Designing a nanobody against a DUF4248 domain-containing protein

The target is a DUF4248 domain-containing protein from Parabacteroides, possibly a single domain of it: MKIQTYSTKELAMMYFDSEPSSSTRQLKSWIERNKELKIKLIANGYSNRQRIWTPKQVELLFHYLGEP

The starting binder is a nanobody, numbered sequentially rather than by an antibody scheme: QVQLVESGGGLVQPGGSLRLSCAASGFGGLTDYDIILGWFRQAPGQGLEAVAAIDYDSDLSYYADSVKGRFTISRDNSKNTLYLQMNSLRAEDTAVYYCAAHVTPDDDYGLSYFYWGQGTLVTVSS

In silico complex, binder last:
Amino acid sequence: MKIQTYSTKELAMMYFDSEPSSSTRQLKSWIERNKELKIKLIANGYSNRQRIWTPKQVELLFHYLGEP
Amino acid sequence: QVQLVESGGGLVQPGGSLRLSCAASGFGGLTDYDIILGWFRQAPGQGLEAVAAIDYDSDLSYYADSVKGRFTISRDNSKNTLYLQMNSLRAEDTAVYYCAAHVTPDDDYGLSYFYWGQGTLVTVSS
């Protein structure tokens, strides 16, 4: 997977085989339960209303959650 | 209502030290919340940069590469105070430093909040 800008919906659907809203909720749950990922995302501008993810934030996701 | 007030900024020579404090209030009733505390900075002509962050309930912490080994984040939960010890200061550390808190309910991951202080100026100059 390329490290690039993605939307929240794109990332959630890359990780999960559910409807978009359900997949987004699952992605948030995985982030919130991984404190090392969460603290680093917050340091890089993450918010719960995040719609567009920067390449750095995407790199953190792929590192901590694995590539989709 | 969560409020954050920074103090301890000022003028210091390169190689010097400062300790920033952030007095927090309004965390009452947050026993079922995940809280991450942090310091951010903004230099003239630059965007906001995360400096350091620490978990409220553990020693899990983060440091920007530019400050590792020179800055130490810490907290005293009994005084509701966050600290940033800044050593070996350099001219590039000149910025307004902001205290921040990210608050998420333990059982409701769909809701989180950022709270920000008003900032304290640190100037590192000869």
């Amino acid at each position: 997977m390329k490290i690039q800008t993605y939307s929240t919906k794109e990332l959630a659907m890359m990780y999960f085989d559910s409807e978009p809203s359900s997949s987004t909720r699952q992605l948030k749950s995985w982030i919130e339960r991984n404190k090392e990922l969460k603290i680093k995302l917050i340091a890089n501008g993450y918010s719960n209303r995040q719609r567009i993810w920067t390449p750095k934030q995407v790199e953190l996701l792929f590192h901590y959650l694995g590539e989709p | 209502q969560v409020q954050l007030v920074e103090s301890g900024g000022g003028l210091v020579q390169p190689g010097g030290s400062l300790r920033l404090s952030c007095a927090a209030s309004g965390f009452g009733g947050l026993t079922d919340y995940d809280i991450i505390l942090g310091w951010f900075r903004q230099a003239p002509g630059q965007g906001l940069e995360a400096v350091a962050a620490i978990d409220y309930d553990s020693d899990l912490s983060y440091y920007a590469d530019s400050v590792k080994g020179r800055f130490t984040i810490s907290r005293d939960n009994s005084k509701n105070t966050l600290y940033l010890q800044m050593n070996s200061l350099r001219a590039e550390d000149t910025a307004v430093y902001y205290c921040a808190a990210h608050v998420t309910p333990d059982d409701d991951y769909g809701l989180s909040y950022f709270y920000w202080g008003q900032g304290t100026l640190v100037t590192v100059s000869s």

Every structure and binding outcome here comes from computation, and nothing has been measured.

1. Problem: In the binder's CDR3 loop, Gly110 only grazes target Asn48, and Tyr113 has no lasting target contact. What comes of swapping glycine 110 to methionine and tyrosine 113 to aspartate? Solution: Predicted binding is stronger, and this candidate becomes the current lead. Met110 lies against target Arg25 and Lys28, while Asp113 finds no steady partner. Binder Ser112 gains hydrogen bonds to target Lys28 and Asn48. Methionine plausibly suits the long hydrocarbon stems of the basic residues, though either swap could contribute.

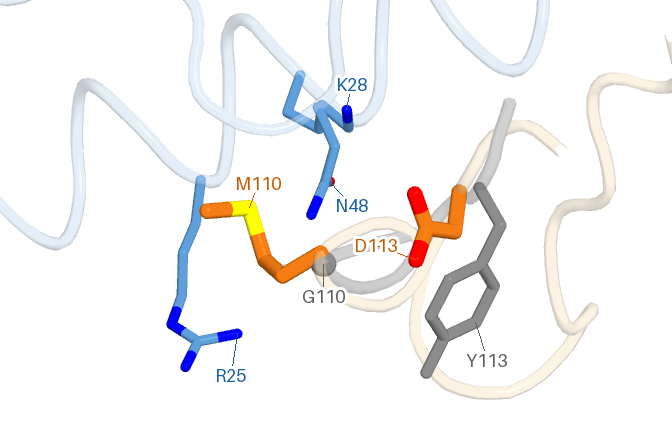
Glycine 110 to methionine and tyrosine 113 to aspartate, with old side chains gray, new ones orange, and target Arg25, Lys28 and Asn48 blue. The close-ups each come from a single predicted structure, whose polar contacts are dashed; the text goes by what most predictions agree on, which may be fewer bonds.

2. Problem: Asp55 in CDR2 rests against target Lys35 and forms a salt bridge with it, while binder Leu111 brushes target Asn48. How do aspartate 55 to proline and leucine 111 to isoleucine fare? Solution: The predicted effect is negative, so the current lead stays. The candidate cannot be placed reliably on the target. Proline cannot form the salt bridge and restricts the backbone, either of which might matter.

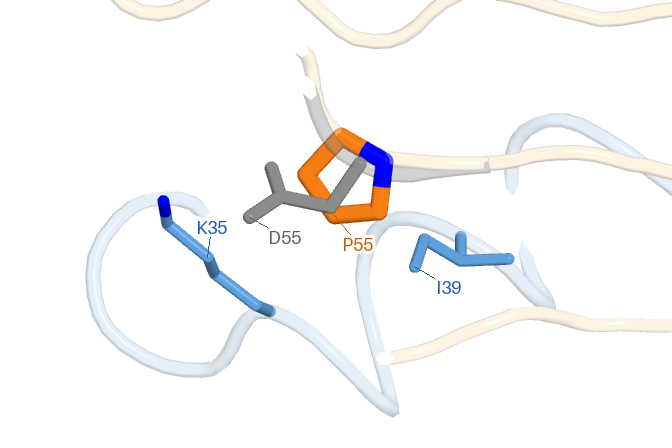
Aspartate 55 to proline, with target Lys35 and Ile39.

3. Problem: Ile54 in CDR2 scarcely reaches target Ile39, and Ser112 in CDR3 hydrogen-bonds to target Lys28 and Asn48. What follows from isoleucine 54 to tryptophan and serine 112 to lysine? Solution: Predicted binding is much weaker, and both swaps are dropped. No dependable arrangement emerges. Lysine may be repelled by target Lys28, and tryptophan may be too bulky for its surroundings.

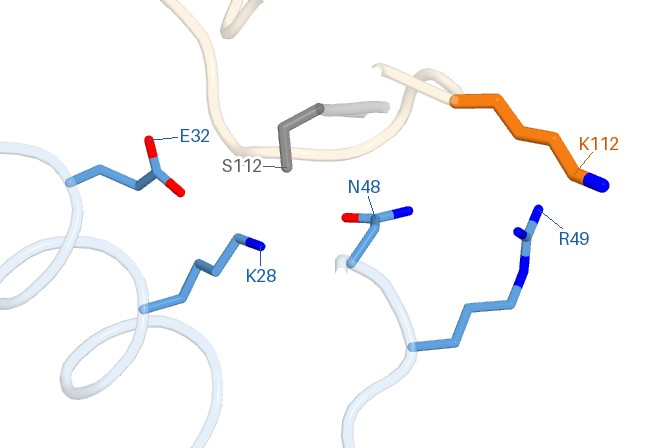
Serine 112 to lysine, overlaid on the earlier pose, with target Lys28, Glu32, Asn48 and Arg49.

4. Problem: In CDR3, Thr104 sits against target Glu32 and hydrogen-bonds to it and to Lys38, while binder Phe114 leans on target Ile42. What about threonine 104 to glutamine and phenylalanine 114 to tyrosine? Solution: The pair has a negative predicted effect and is set aside. Its contacts are uncertain. Glutamine could overshoot threonine's partners, and tyrosine brings a hydroxyl to a nonpolar contact.

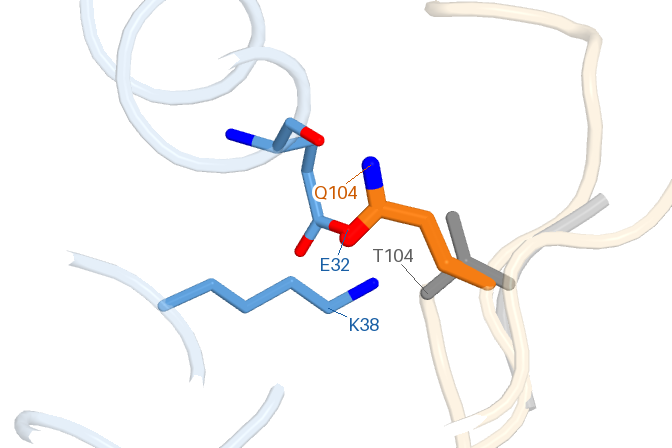
Threonine 104 to glutamine, overlaid on the earlier pose, with target Glu32 and Lys38.

5. Problem: Tyr62 in CDR2 covers target Ile39 and Ala43, and binder Ser112 still bonds to target Lys28 and Asn48. What do tyrosine 62 to phenylalanine and serine 112 to arginine do? Solution: They weaken predicted binding, leaving the current lead in place. The modelled placement is unreliable. Since phenylalanine keeps the ring, the long, positive arginine near target Lys28 is the likelier cause, though it is not tested alone.

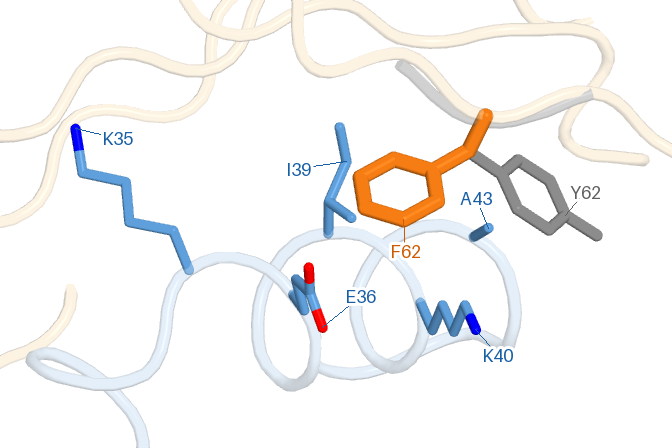
Tyrosine 62 to phenylalanine, overlaid on the earlier pose, with target residues including Ile39 and Ala43.

6. Problem: Ala53 in CDR2 nestles against target Ile39, and binder Ser112 has its hydrogen bonds to target Lys28 and Asn48. What happens with alanine 53 to tryptophan and serine 112 to tyrosine? Solution: The predicted effect is strongly negative, and neither swap is kept. No convincing complex forms in the model. Both swaps put large rings where small residues meet the target, so crowding is a reasonable guess.

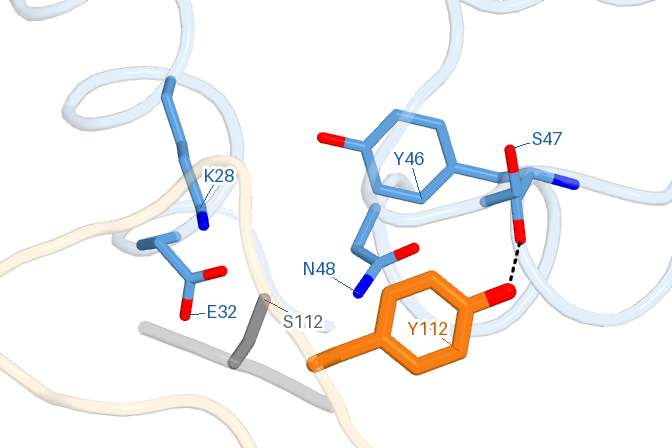
Serine 112 to tyrosine, with target residues including Lys28, Glu32 and Asn48.

7. Problem: In CDR2, Ile54 skims target Ile39, while Leu60 contacts target Lys35, Glu36 and Ile39. How does the binder take isoleucine 54 to leucine and leucine 60 to tryptophan? Solution: Predicted binding is about unchanged, and the current lead stays. Leu54 has no steady contact, and Trp60 rests only on target Lys35. Binder Ile36 shifts from target Lys38 to Lys35, and binder Phe40 picks up target Ile39 and Ile42. Meanwhile, binder Asp34 loses its salt bridge to target Lys35, and binder Ala50 leaves target Ala43. Gains and losses may cancel.

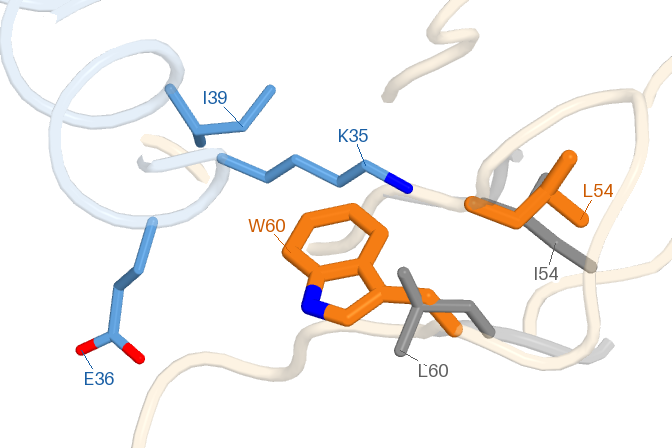
Leucine 60 to tryptophan and isoleucine 54 to leucine, with the old binder overlaid on the new pose beside target Lys35, Glu36 and Ile39.

8. Problem: Ile36 in CDR1 fits against target Lys38, Ile39 and Ile42, and binder Thr104 hydrogen-bonds to target Glu32 and Lys38. What results from isoleucine 36 to alanine and threonine 104 to aspartate? Solution: Much weaker predicted binding rules this candidate out. Its position on the target is unresolved. Alanine probably gives up hydrophobic contact with the helix, while aspartate would bring a like charge near target Glu32.

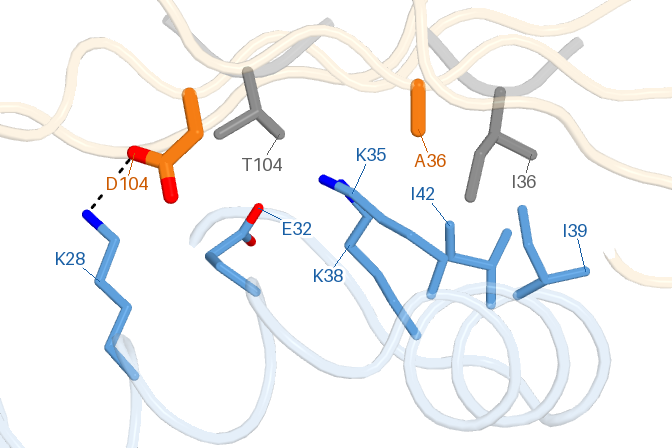
Threonine 104 to aspartate and isoleucine 36 to alanine, with target residues including Glu32, Lys38, Ile39 and Ile42.

9. Problem: Asp34 in CDR1 forms a salt bridge with target Lys35. Tyr109 in CDR3 lies across target Ser29, Glu32 and Arg33, hydrogen-bonding to the arginine. What about aspartate 34 to threonine and tyrosine 109 to proline? Solution: The predicted effect is positive, and both swaps enter the current lead. Thr34 rests on target Lys35, Pro109 keeps contact with target Ser29 and Glu32, and binder Asp113 gains a hydrogen bond to target Asn48. Proline may steady the loop enough to offset the lost polar contacts, but the swaps cannot be credited separately.

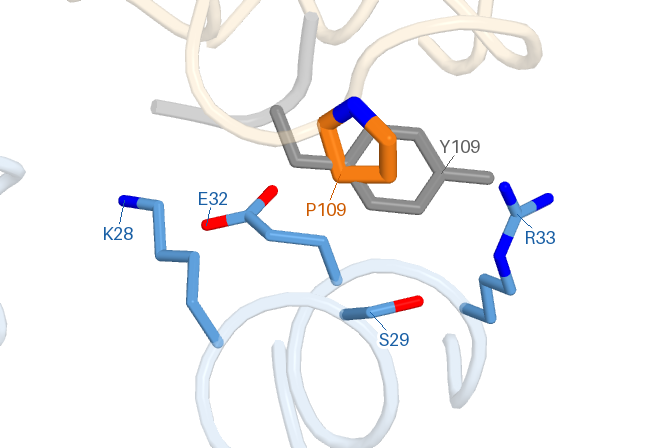
Tyrosine 109 to proline, with target Lys28, Ser29, Glu32 and Arg33.

10. Problem: Binder Leu60 touches target Lys35, Glu36 and Ile39, and binder Asp113 hydrogen-bonds to target Asn48. How do leucine 60 to isoleucine and aspartate 113 to leucine compare? Solution: Predicted binding is far weaker, so both are discarded. Ile60 misses target Ile39, and Leu113 has no steady partner. Binder Thr34 leaves target Lys35, Pro109 leaves target Ser29, and Thr104 loses its hydrogen bond to target Glu32. Such scattered losses suggest that the binder's seating shifts.

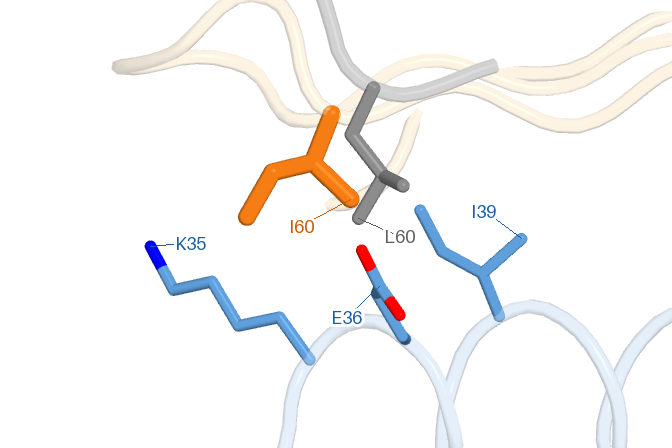
Leucine 60 to isoleucine, with target Lys35, Glu36 and Ile39.

11. Problem: Binder Ile54 makes only glancing contact with target Ile39, while binder Pro109 sits on target Ser29 and Glu32. What is the effect of isoleucine 54 to tyrosine and proline 109 to glutamate? Solution: The predicted effect is strongly negative, and the current lead holds. There is no trustworthy pose to inspect. Glutamate could loosen the loop and repel target Glu32, and a ring at position 54 may disturb CDR2.

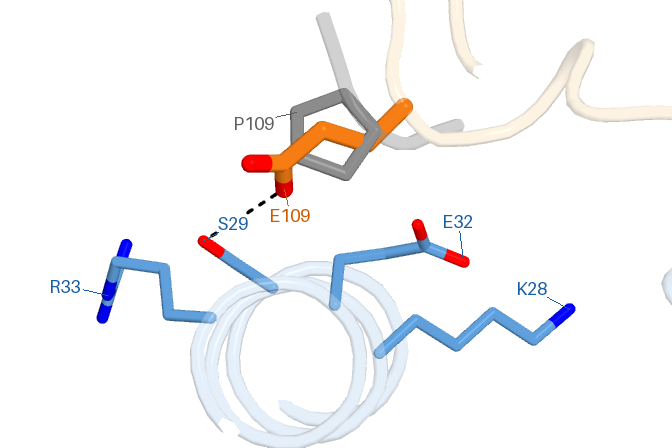
Proline 109 to glutamate, with target Lys28, Ser29, Glu32 and Arg33.

12. Problem: Ser61 in CDR2 hardly meets target Ile39, and binder Met110 lies along target Arg25 and Lys28. What follows from serine 61 to threonine and methionine 110 to glycine? Solution: This candidate is dropped, with much weaker predicted binding. Its placement is uncertain, but glycine has no side chain to lay against the basic pair. That fits the reading of candidate 1, although Thr61 may share the blame.

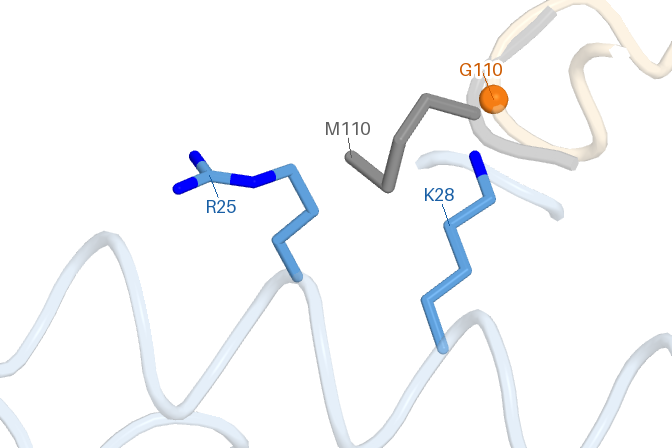
Methionine 110 to glycine, with target Arg25 and Lys28.

13. Problem: In CDR3, Asp106 makes a backbone hydrogen bond with target Arg33, and Met110 contacts target Arg25 and Lys28. What comes of aspartate 106 to leucine and methionine 110 to aspartate? Solution: Predicted binding weakens, and the current lead is retained. Leu106 has no lasting contact. Asp110 forms a salt bridge with target Lys28, and binder Pro109 gains a backbone hydrogen bond to target Asn48. However, binder Thr34 leaves target Lys35, Ile36 leaves target Ile42, and Thr104 loses its hydrogen bond to target Glu32. A charge pair may be a poor substitute for methionine's packing.

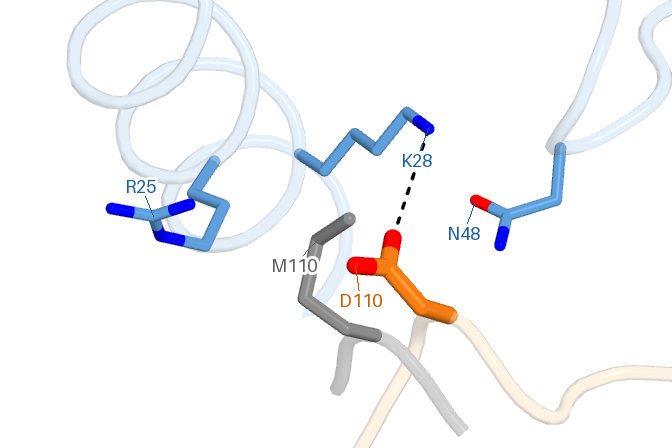
Methionine 110 to aspartate, with target Arg25, Lys28 and Asn48.

14. Problem: Gly29 in CDR1 has no regular target partner. His102 in CDR3 contacts target Lys38 and Ile42 and hydrogen-bonds to Asn48. How do glycine 29 to serine and histidine 102 to tyrosine fare? Solution: Stronger predicted binding makes this the current lead. Binder Ser29 remains unengaged, while Tyr102 keeps target Lys38 and Ile42 and adds packing and a hydrogen bond with Glu32. Binder Met110 gains a backbone bond to target Asn48, as Ser112 and Asp113 give up bonds to it; Ser112 also releases target Lys28. Tyrosine's longer reach is the likelier explanation, though it is not isolated.

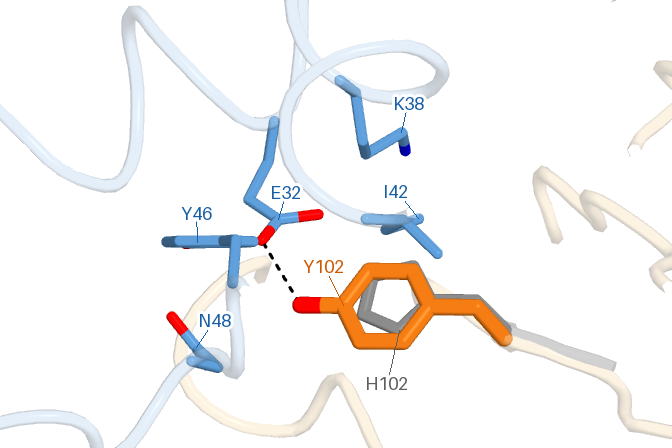
Histidine 102 to tyrosine, with target residues including Glu32, Lys38, Ile42 and Asn48.

15. Problem: Binder Ile36 rests on target Lys38 and Ile39, and binder Tyr102 spans target Glu32, Lys38 and Ile42. What happens with isoleucine 36 to tyrosine and tyrosine 102 to isoleucine? Solution: The predicted effect is sharply negative, and neither is carried forward. The model settles on no clear arrangement. Tyr36 may crowd the target helix, and Ile102 lacks the hydroxyl for bonding to target Glu32.

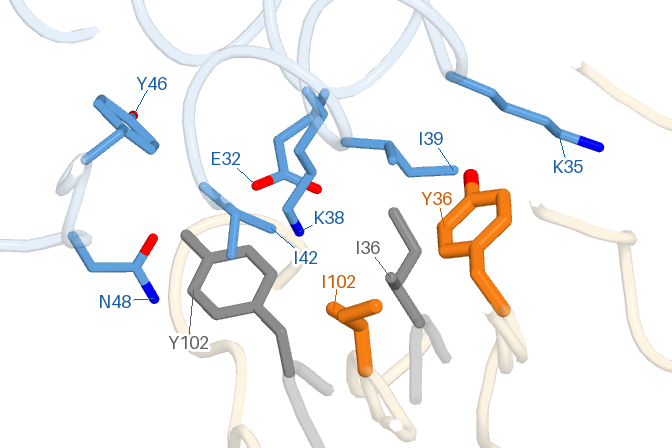
Isoleucine 36 to tyrosine and tyrosine 102 to isoleucine, with target residues including Glu32, Lys38, Ile39 and Ile42.

16. Problem: In CDR3, Pro105 has no persistent target contact, and Leu111 just brushes target Asn48. What do proline 105 to alanine and leucine 111 to aspartate do? Solution: Predicted binding is stronger, and both join the current lead. Neither new residue holds the target steadily. Binder Tyr102 now reaches target Asn48, and Pro109 gains packing and a backbone hydrogen bond with target Lys28. Hydrogen bonds disappear from binder Thr104, Met110 and Ser112 to target Lys38, Asn48 and Glu32, respectively. The loop may settle differently, but the contacts do not clearly explain the gain.

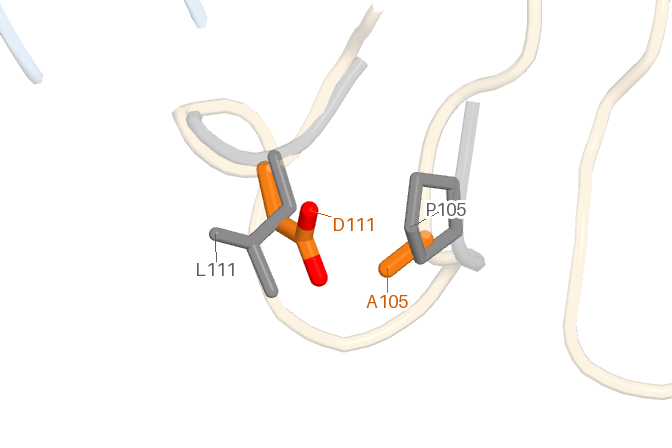
Leucine 111 to aspartate and proline 105 to alanine, with no target residue near enough to draw.

17. Problem: Binder Thr34 now only grazes target Lys35 and Lys38, as binder Asp113 does target Asn48. What about threonine 34 to glutamate and aspartate 113 to leucine? Solution: The predicted effect is roughly neutral, so the current lead stays. Glu34 forms a salt bridge with target Lys35, and Leu113 skims target Asn48. The bridge seems to add little, perhaps because water competes for the charges. Tolerance of Leu113 here casts suspicion on Ile60 in candidate 10, though the surrounding sequence differs.

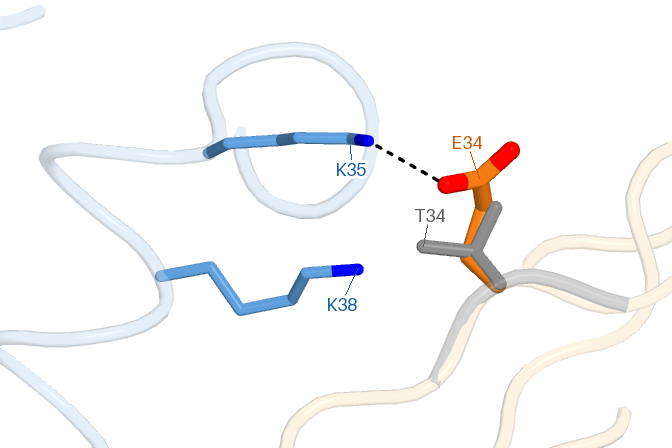
Threonine 34 to glutamate, with target Lys35 and Lys38.

18. Problem: In CDR2, Ile54 lightly touches target Ile39, and Tyr62 covers target Ile39 and Ala43. What results from isoleucine 54 to tryptophan and tyrosine 62 to glutamine? Solution: Predicted binding is much weaker, and the swaps are rejected. Trp54 still hardly meets target Ile39, while Gln62 contacts target Ile39, Lys40 and Ala43. Binder Ala53, Tyr102 and Phe114 gain contacts with target Ile42, Lys28 and Ser47, respectively, but binder Asp55 and Leu60 release target Lys35, salt bridge included. Bulk at 54 or the missing ring at 62 may displace CDR2.

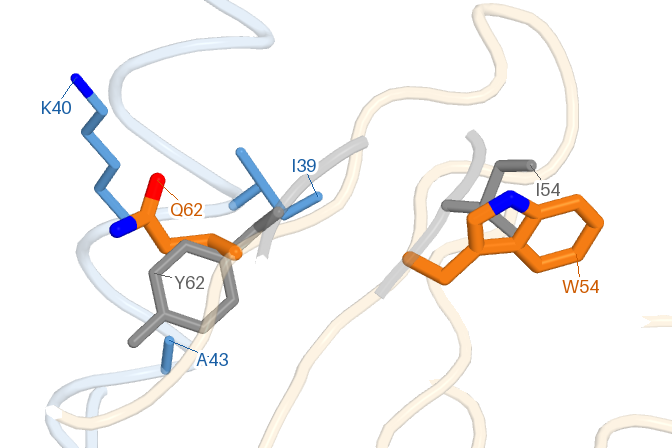
Tyrosine 62 to glutamine and isoleucine 54 to tryptophan, with target Ile39, Lys40 and Ala43.

The best design overall is candidate 16: QVQLVESGGGLVQPGGSLRLSCAASGFGSLTDYTIILGWFRQAPGQGLEAVAAIDYDSDLSYYADSVKGRFTISRDNSKNTLYLQMNSLRAEDTAVYYCAAYVTADDDPMDSDFYWGQGTLVTVSS

It carries the swaps from candidates 1, 9, 14 and 16. Its predicted binding is much stronger than the starting design's, and its interface is modelled with moderate confidence.

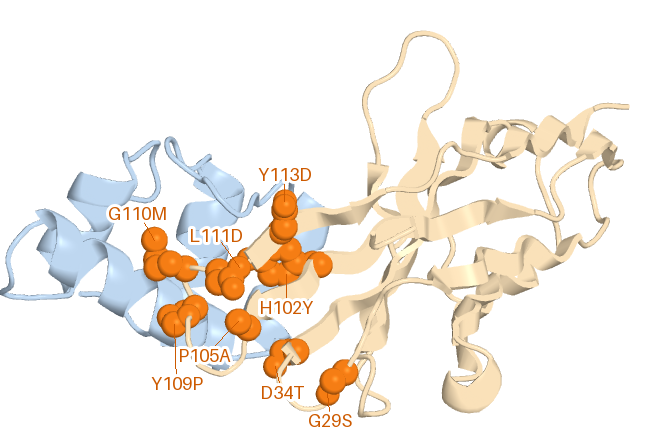
The whole final complex, with the target pale blue, the binder pale orange, and side chains that differ from the start as orange spheres.

The predictions favor a binder that covers target Ile39, Ile42 and Ala43 with fitted, largely nonpolar side chains: Ile36, small Ala50 and Ala53, and the rings of Tyr62 and Phe114. Alongside, binder Asp55 pairs with target Lys35, and Leu60 rests on target Lys35 and Glu36. In CDR3, they favor Tyr102 and Thr104 as hydrogen-bond partners for target Glu32, compact Pro109 against target Lys28, Ser29 and Glu32, a long nonpolar Met110 across target Arg25 and Lys28, and small, polar Ser112 bonding to target Lys28 and Asn48.

Because the swaps come in pairs, the warnings are inferences too. The predictions disfavor aromatic bulk at binder positions 36, 53 and 54, large or positive residues at 112, acidic ones at 104 or 109 near target Glu32, and trimming Ile36 or Met110. On this target, they favor preserving close packing over trading it for a new salt bridge.